# Tuning an antibody against a DUF739 family protein

The target is a small protein of the DUF739 family. Its binding site is a mostly helical surface, with short loops and many charged side chains.

Target sequence: MSFDYSKLLGRIIEKYGSQQEFAKAMSLSEKILSEKLNSKAYWKQKDIDKAVELLDIDREKIGIYFFNKKVQKV

Starting antibody Fv: VH: QVQLVQSGAEVKKPGSSVKVSCKASGYTFTSYAMNWVRQAPGQGLEWMGRVVIRFDTTDYAEKFKKRVTITADKSTSTAYMELSSLRSEDTAVYYCARRLSPDSTLAYWGQGTLVTVSS VL: EIVLTQSPDFQSVTPKEKVTITCSANSAIHSLYWYQQKPDQSPKLWVHGTSNLESGVPSRFSGSGSGTDFTLTINSLEAEDAATYYCHHSIKLPLTFGGGTKVEIK

Here is the predicted structure of the unmutated complex.
């Protein structure tokens, strides 16, 4: 199962201008951030907690940014 | 009763530094970033930067990035803004400010600290 | 960086008359804020979400707009409304403000 991070990426670009700048703010490498956004690495609970605060995301909206399941063609 | 109480007015010489404090009360200090905004006499509002206190992450406006340092002391619930290499155009009222809520904007403001830079 | 341009810089208005303040953004934004500031006071959040008045704000104020063009209106100016008004966005970093519009009673 993979998640659709397109809305999260849009918020990252909106607030920080680039994945590179957001990775710096998260204290993550660009590679690790890219892997998380492509479902190649897990988001730890504390990474979600930090991202939500940096991006000014209301906590009731965490689901639409981090747990949006990809639509499957069936 | 969110309250932000700032340090008193300061008079500084060009080339020196100033450090303004902002003591927070009435809420969990680490749950919100602290922002700094300045206003030169007769001029508009200018966002300088913020500290995301839980994670010690700072974001600075490009104009100030080389001269401003924003910090927070969790033990005293106090945020600080230090501006170095002061010039006469840095004469302004400096405010600390906190968001109303995550998806809103700055609603709780300190009383302001006048910093006068004179030769 | 999102630049907000307010117009006019200054208005002197007869009591009970309508005041209109505009704010233009250099790129589309989905939400705009307005502040009221009186001399020697901190700014007060006045309107959020483009059109939602903060608690205690008189109903003679209204906010509107979308995309890049936004308006704050005072339908019938009262003496206590004399102040400087700033538009503001909190969409992306850096946060920015309009240049301000000073409203005076004629």
């Amino acid at each position: 199962m993979s998640f659709d991070y397109s809305k999260l990426l849009g918020r990252i670009i909106e607030k920080y201008g680039s994945q590179q700048e957001f990775a710096k703010a998260m204290s993550l490498s660009e590679k690790i951030l890219s892997e998380k956004l492509n479902s190649k690495a897990y988001w730890k609970q504390k990474d979600i907690d930090k991202a939500v605060e940096l991006l000014d995301i209301d906590r009731e909206k965490i689901g639409i940014y981090f747990f949006n399941k990809k639509v499957q063609k069936v | 009763q969110v309250q932000l109480v700032q340090s008193g007015a300061e008079v500084k010489k060009p080339g020196s530094s100033v450090k303004v404090s902002c003591k927070a009360s009435g809420y969990t200090f680490t749950s919100y970033a602290m922002n700094w905004v300045r206003q030169a006499p007769g001029q508009g509002l200018e966002w300088m930067g913020r500290v995301v206190i839980r994670f010690d992450t700072t974001d600075y406006a490009e104009k100030f990035k080389k001269r401003v340092t924003i910090t927070a002391d969790k033990s005293t619930s106090t945020a600080y803004m230090e501006l170095s290499s002061l010039r006469s155009e840095d004469t302004a009222v400096y405010y600390c400010a906190r968001r109303l809520s995550p998806d809103s904007t700055l609603a709780y403001w300190g009383q302001g600290t006048l910093v006068t830079v004179s030769s | 960086e999102i630049v907000l341009t307010q117009s006019p810089d200054f208005q002197s208005v007869t009591p009970k008359e309508k005041v209109t303040i505009t704010c233009s953004a250099n790129s589309a934004i989905h939400s705009l804020y307005w502040y009221q500031q009186k001399p020697d006071q901190s700014p007060k959040l006045w309107v959020h979400g483009t059109s939602n008045l903060e608690s205690g704000v008189p109903s003679r104020f209204s906010g509107s707009g979308s995309g890049t063009d936004f308006t704050l209106t005072i339908n019938s100016l009262e003496a206590e409304d004399a102040a400087t008004y700033y538009c503001h966005h909190s969409i992306k970093l850096p946060l920015t403000f309009g240049g301000g519009t000073k409203v005076e009673i004629k």

HC and LC mark the antibody's heavy and light chains, each numbered sequentially. CDR-H2 covers target Asp49, Glu53 and Leu54, CDR-H3 meets the loop carrying target Asp56 and Asp58, and CDR-L3 lies along target Glu14 to Tyr16.

Each step mutates the parent sequence, meaning the best design so far. However plausible, the structures and binding effects described here are predictions, not measurements.

## CDR-H2 and CDR-L3

What follows from HC Arg50Gly, HC Thr57Val and LC Leu93Tyr? The arginine hydrogen-bonds to target Tyr16 and the Leu54 backbone and pairs with Asp56. The threonine rests on target Ala25 and Leu54, while the leucine touches target Tyr16 and shares a backbone hydrogen bond with Lys15.

This combination is expected to reduce affinity. Glycine keeps none of the arginine's contacts, valine touches only Leu54, and tyrosine merely leans on Lys15. HC Asp59 also loses target Tyr16. Removing the arginine's polar network is a likely cause, though the mutations cannot be separated.

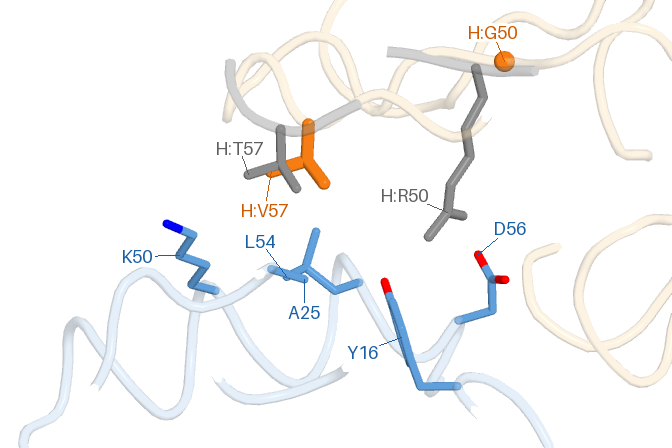
HC Thr57Val and Arg50Gly, with old side chains gray, new ones orange, and target residues including Tyr16, Leu54 and Asp56 blue. Dashes in these pictures mark polar contacts in a single prediction; the text counts only contacts that most of the models share.

HC Arg54 forms salt bridges with target Asp49 and Glu53, and LC Lys92 lies against target Glu14. How do HC Arg54Asp and LC Lys92Arg fare?

They are predicted to be very harmful, and no reliable binding arrangement emerges. Placing a carboxylate beside two others probably turns attraction into repulsion.

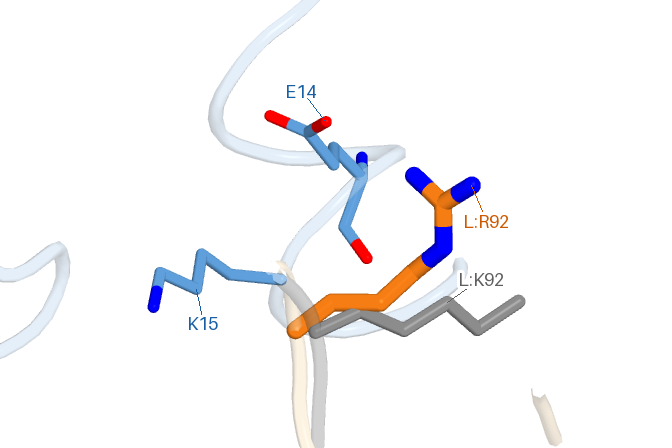
LC Lys92Arg overlaid on the parent pose, near target Glu14 and Lys15.

What about HC Phe55Leu, HC Asp59Glu and LC Ile91Thr? The phenylalanine covers target Asp49, Lys50 and Glu53, the aspartate hydrogen-bonds to target Tyr16, and the isoleucine touches target Glu14.

The step is expected to reduce affinity sharply, leaving the antibody's placement uncertain. Leucine and threonine offer less nonpolar surface, and glutamate may be too long for the hydrogen bond.

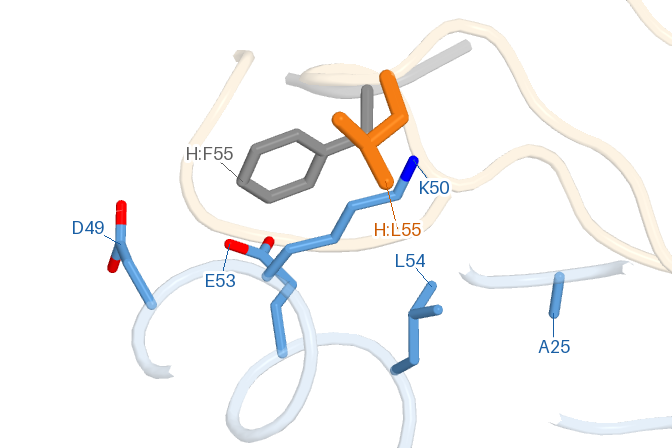
HC Phe55Leu overlaid on the parent pose, near target Asp49, Lys50 and Glu53.

## The tip of CDR-H3

HC Ser31 grazes target Glu53, HC Pro102 rests on target Asp58, and LC Leu93 holds target Lys15 and Tyr16. What do HC Ser31Lys, HC Pro102Leu and LC Leu93Asn do?

Together they are predicted to be very harmful. The antibody docks differently, with the new leucine against target Arg11, while lysine and asparagine only brush target Asp56 and Ile13, respectively. Losing proline's rigidity and the light chain's nonpolar contact may undermine the original fit.

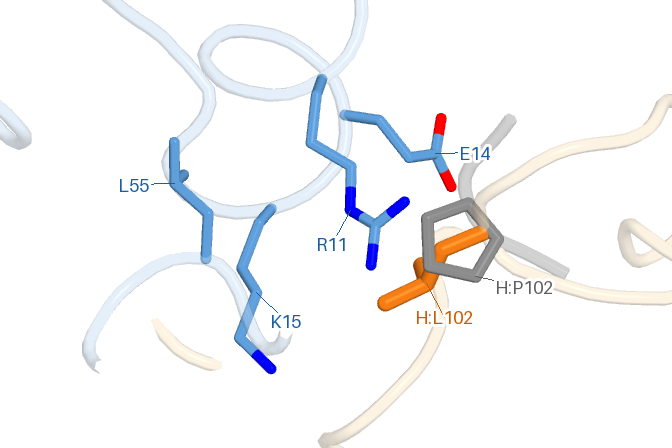
HC Pro102Leu near target Arg11, Glu14 and Lys15, with the parent overlaid on the variant's pose.

How does the design respond to HC Tyr32Phe, Pro102Phe and Asp103Glu? The tyrosine has no lasting contact, the proline meets target Asp58, and the aspartate pairs with target Lys61 while sitting near the like charge of Asp58.

These mutations are expected to reduce affinity. HC Phe32 stays out of contact and HC Phe102 still touches Asp58. HC Glu103 keeps the salt bridge and adds packing and a hydrogen bond to the Asp58 backbone. The contacts do not explain the decline.

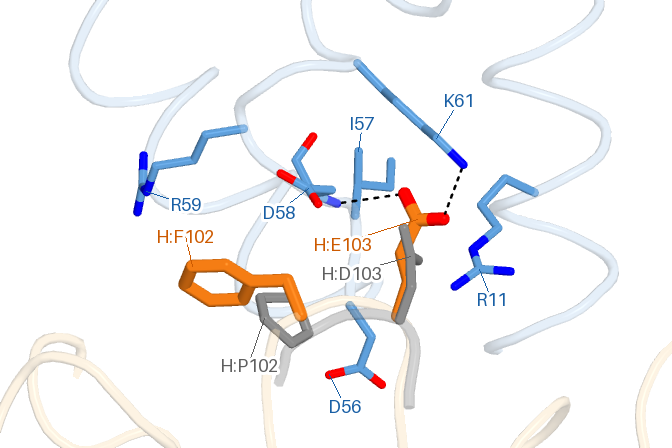
HC Asp103Glu and Pro102Phe beside target Asp56, Asp58 and Lys61.

## Around target Tyr16

What happens with HC Phe55Tyr and LC Leu93Val? The ring lies across target Asp49, Lys50 and Glu53, and the leucine engages target Lys15 and Tyr16.

The pair is predicted to be harmful. Tyrosine preserves the ring's packing and adds a hydrogen bond to Asp49, but valine only skims Lys15, and HC Thr57 loses target Ala25. The shorter valine looks the likelier culprit.

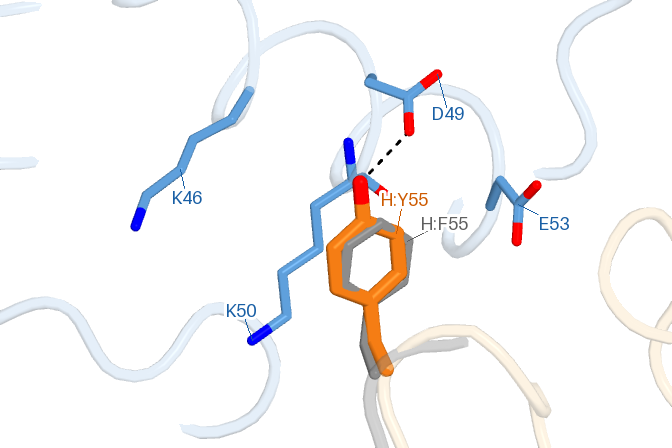
HC Phe55Tyr beside target Lys46, Asp49, Lys50 and Glu53.

HC Val52 sits against target Leu54, while HC Asp59 and LC Leu93 both contact target Tyr16. What comes of HC Val52Thr, HC Asp59Asn and LC Leu93Val?

They are expected to reduce affinity greatly, and the modelled complex is unreliable. Threonine brings a hydroxyl to a nonpolar contact, and the other two mutations may loosen the hold on Tyr16.

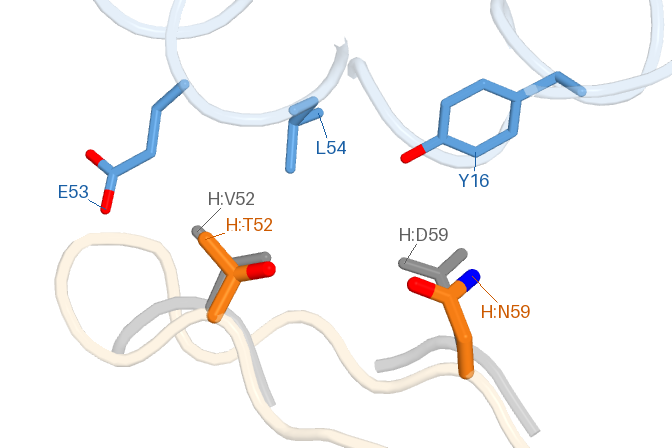
HC Val52Thr and Asp59Asn with target Tyr16, Glu53 and Leu54.

## The heavy chain's salt bridges

What is the effect of HC Arg54Pro with HC Asp103Leu? The arginine pairs with target Asp49 and Glu53, and the aspartate with target Lys61.

This step is predicted to be very harmful, with no dependable pose. Neither replacement can form a salt bridge, and proline may also distort CDR-H2.

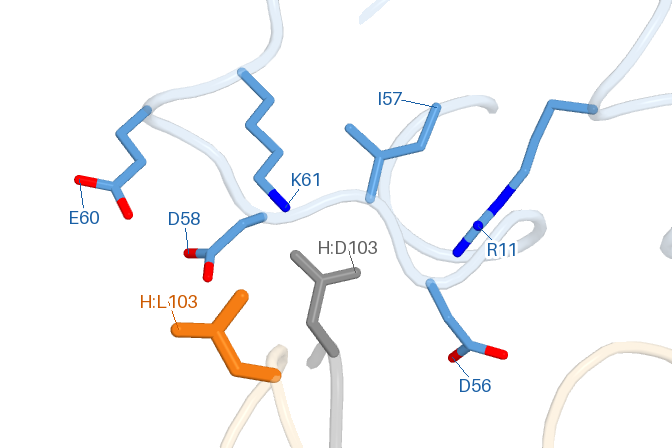
HC Asp103Leu overlaid on the parent pose, near target Asp58 and Lys61.

HC Arg99 pairs with target Asp56 close to the positive Lys15, and HC Asp103 pairs with target Lys61. How do HC Arg99Leu and Asp103Glu perform?

They are expected to reduce affinity substantially, and the docking becomes unclear. Leucine cannot balance Asp56's charge, a plausible cost, although the glutamate may contribute too.

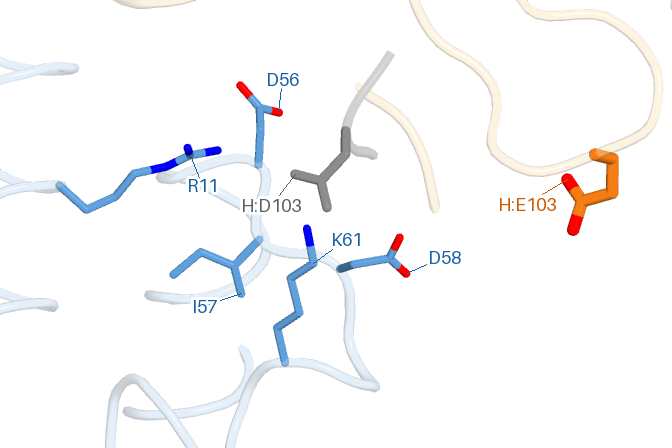
HC Asp103Glu overlaid on the parent pose, near target Asp56, Asp58 and Lys61.

And HC Tyr32Leu with HC Arg54Asn? The tyrosine makes no stable contact, whereas the arginine bridges target Asp49 and Glu53.

The combination is predicted to be very harmful and yields no trustworthy structure. Asparagine is polar but short and neutral, so it probably cannot serve both acids.

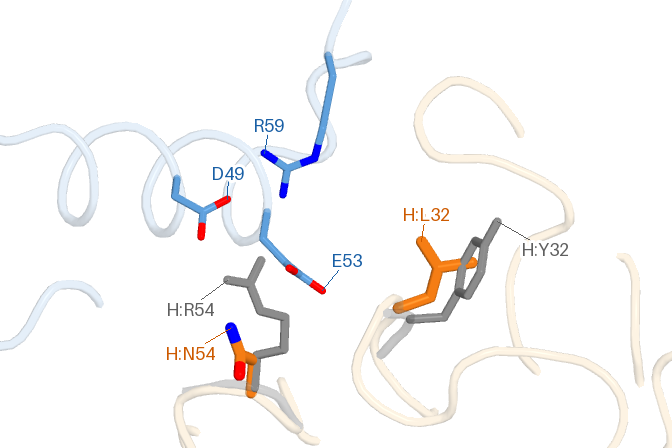
HC Arg54Asn and Tyr32Leu overlaid on the parent pose, near target Asp49, Glu53 and Arg59.

## Across both chains

HC Pro102 touches target Asp58, LC Ile91 touches target Glu14, and LC Leu93 meets target Lys15 and Tyr16. What results from HC Pro102Tyr, LC Ile91Phe and LC Leu93Gly?

The trio is expected to reduce affinity steeply, with no clear binding mode. The rings may crowd the interface, while glycine removes the side chain that meets Tyr16.

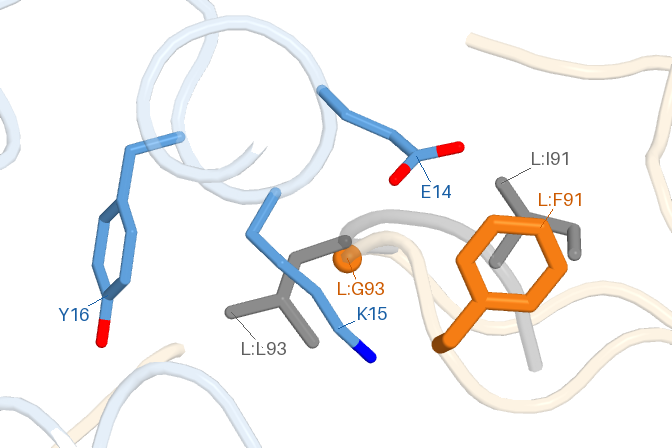
LC Ile91Phe and Leu93Gly overlaid on the parent pose, near target Glu14, Lys15 and Tyr16.

What about HC Arg54His, HC Asp59Ile and LC Lys92Asn? On the target, the arginine pairs with Asp49 and Glu53, the aspartate bonds to Tyr16, and the lysine rests on Glu14.

These are predicted to be very harmful, and the antibody cannot be placed reliably. Histidine is mostly neutral and isoleucine's side chain cannot hydrogen-bond, so both polar attachments probably suffer.

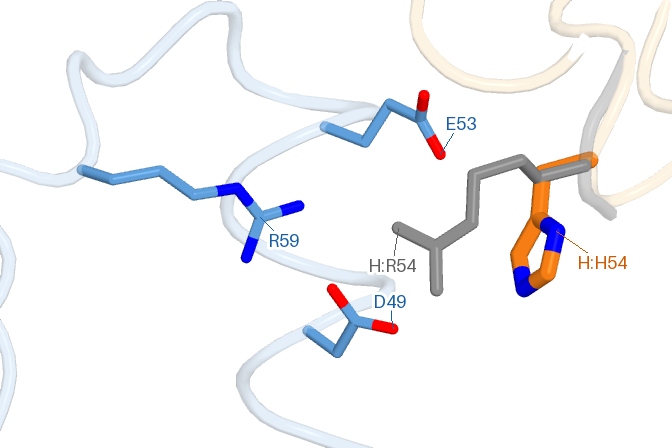
HC Arg54His with target Asp49, Glu53 and Arg59.

HC Thr30 has no lasting contact, HC Thr57 rests on target Ala25 and Leu54, and HC Asp103 pairs with target Lys61 near Asp58. How do HC Thr30Ile, Thr57Val and Asp103Ser fare?

They are expected to enhance affinity greatly, and all three enter the parent sequence. Isoleucine grazes target Glu53, valine keeps both nonpolar contacts, and serine gives up the salt bridge but hydrogen-bonds to Asp58. LC Lys92 also gains a hydrogen bond to the target Ile13 backbone. Relieved repulsion and a better nonpolar match are plausible reasons, though neither is isolated.

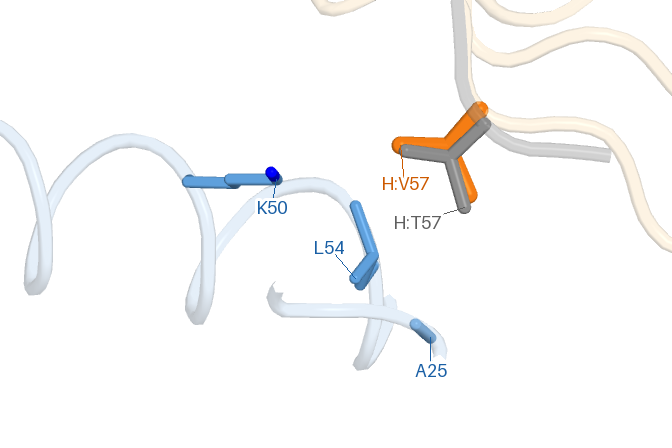
HC Thr57Val beside target Ala25, Lys50 and Leu54.

What follows from HC Arg99Lys and LC Ser90Asp? The arginine lies against target Asp56 in a salt bridge, and the serine's backbone hydrogen-bonds to target Lys15.

The pair is predicted to be helpful and joins the parent sequence. Lysine retains the salt bridge, while the aspartate loses the Lys15 bond and sits near the like-charged Asp56. The LC Ile91 backbone gains a hydrogen bond to target Arg11, which may compensate, but the contacts do not clearly explain the gain.

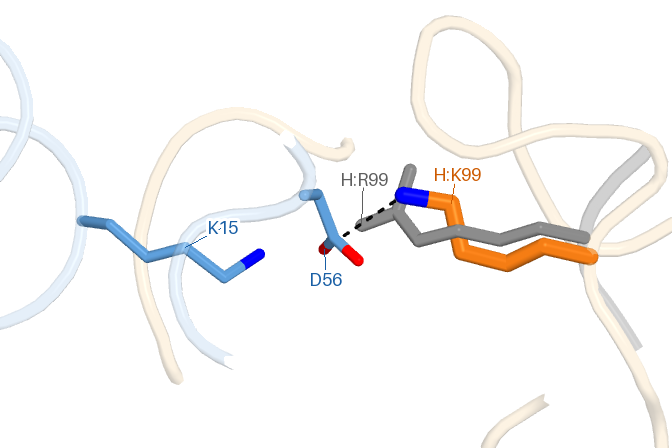
HC Arg99Lys with target Lys15 and Asp56.

## The target's acidic helix and loop

HC Phe55 covers target Asp49, Lys50 and Glu53, and HC Pro102 now touches target Asp56 and Asp58. What do HC Phe55Tyr and Pro102Leu do here?

They are predicted to be harmless but bring no clear gain, so the parent sequence stays. Tyrosine additionally reaches target Lys46 and hydrogen-bonds to Asp49, and leucine keeps proline's contacts. Each appeared earlier alongside an LC Leu93 mutation, which strengthens suspicion of that change, although the background now differs.

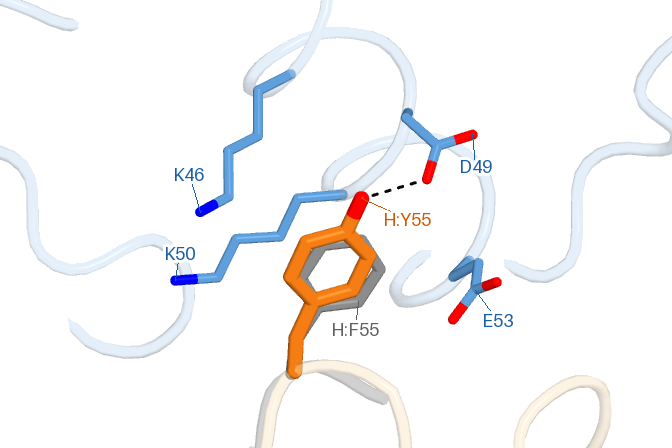
HC Phe55Tyr with target Lys46, Asp49, Lys50 and Glu53.

How does the design respond to HC Ser103Glu and Leu106Phe? The serine hydrogen-bonds to target Asp58, and the leucine has no regular target contact.

This step is expected to reduce affinity sharply, leaving the pose unresolved. Glutamate probably restores repulsion with Asp58, and phenylalanine could disturb the base of CDR-H3.

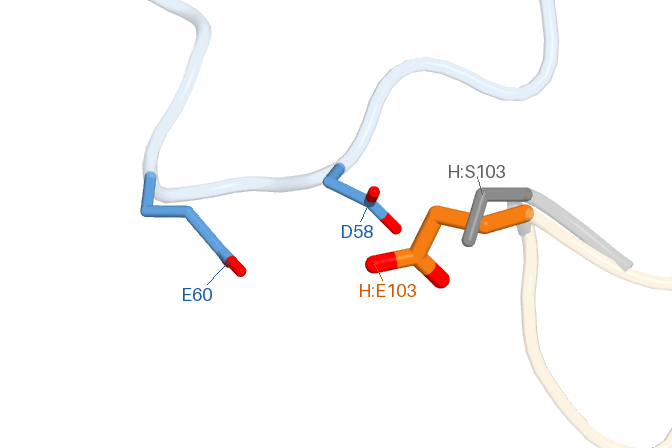
HC Ser103Glu overlaid on the parent pose, near target Asp58 and Glu60.

HC Arg54 still bridges target Asp49 and Glu53, and HC Ser103 bonds to target Asp58. What comes of HC Arg54Phe and Ser103Thr?

The two are predicted to be very harmful, with no convincing complex. Threonine keeps a hydroxyl, so losing the arginine's charge seems the larger problem.

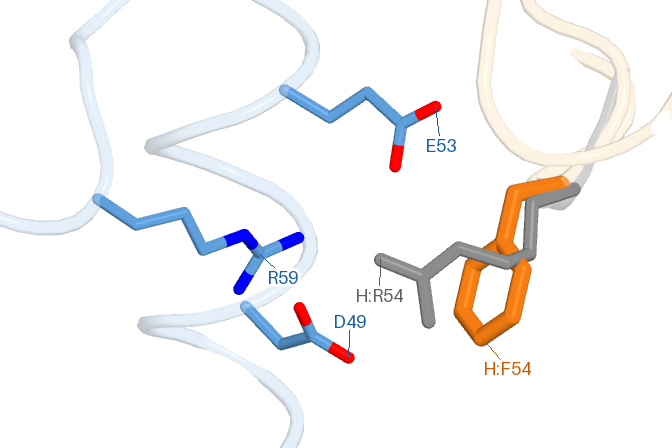
HC Arg54Phe overlaid on the parent pose, near target Asp49, Glu53 and Arg59.

## The whole interface

The best design carries HC Thr30Ile, Thr57Val, Arg99Lys and Asp103Ser with LC Ser90Asp. Together these are expected to enhance affinity greatly over the start, and the modelled interface is confident.

Final sequence: VH: QVQLVQSGAEVKKPGSSVKVSCKASGYTFISYAMNWVRQAPGQGLEWMGRVVIRFDVTDYAEKFKKRVTITADKSTSTAYMELSSLRSEDTAVYYCARKLSPSSTLAYWGQGTLVTVSS VL: EIVLTQSPDFQSVTPKEKVTITCSANSAIHSLYWYQQKPDQSPKLWVHGTSNLESGVPSRFSGSGSGTDFTLTINSLEAEDAATYYCHHDIKLPLTFGGGTKVEIK

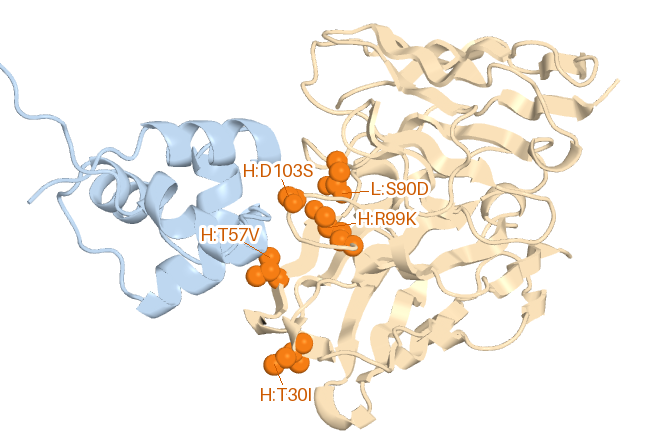
The final complex, with the target pale blue, the antibody pale orange and side chains that differ from the start as orange spheres.

Because every step combines mutations, preferences at single positions are inferences. The predictions favor positive side chains facing the target's acids: HC Arg54 for Asp49 and Glu53, and HC Arg50 plus lysine or arginine at HC 99 for Asp56. Around target Tyr16, they favor keeping HC Asp59 and LC Leu93.

They also favor valines at HC 52 and 57 against target Leu54, an aromatic ring at HC 55, and a small, neutral serine at HC 103 beside target Asp58. They argue against replacing HC Arg54, HC Asp59 or LC Leu93, and against glutamate at HC 103, since every combination containing such a mutation is predicted to be harmful.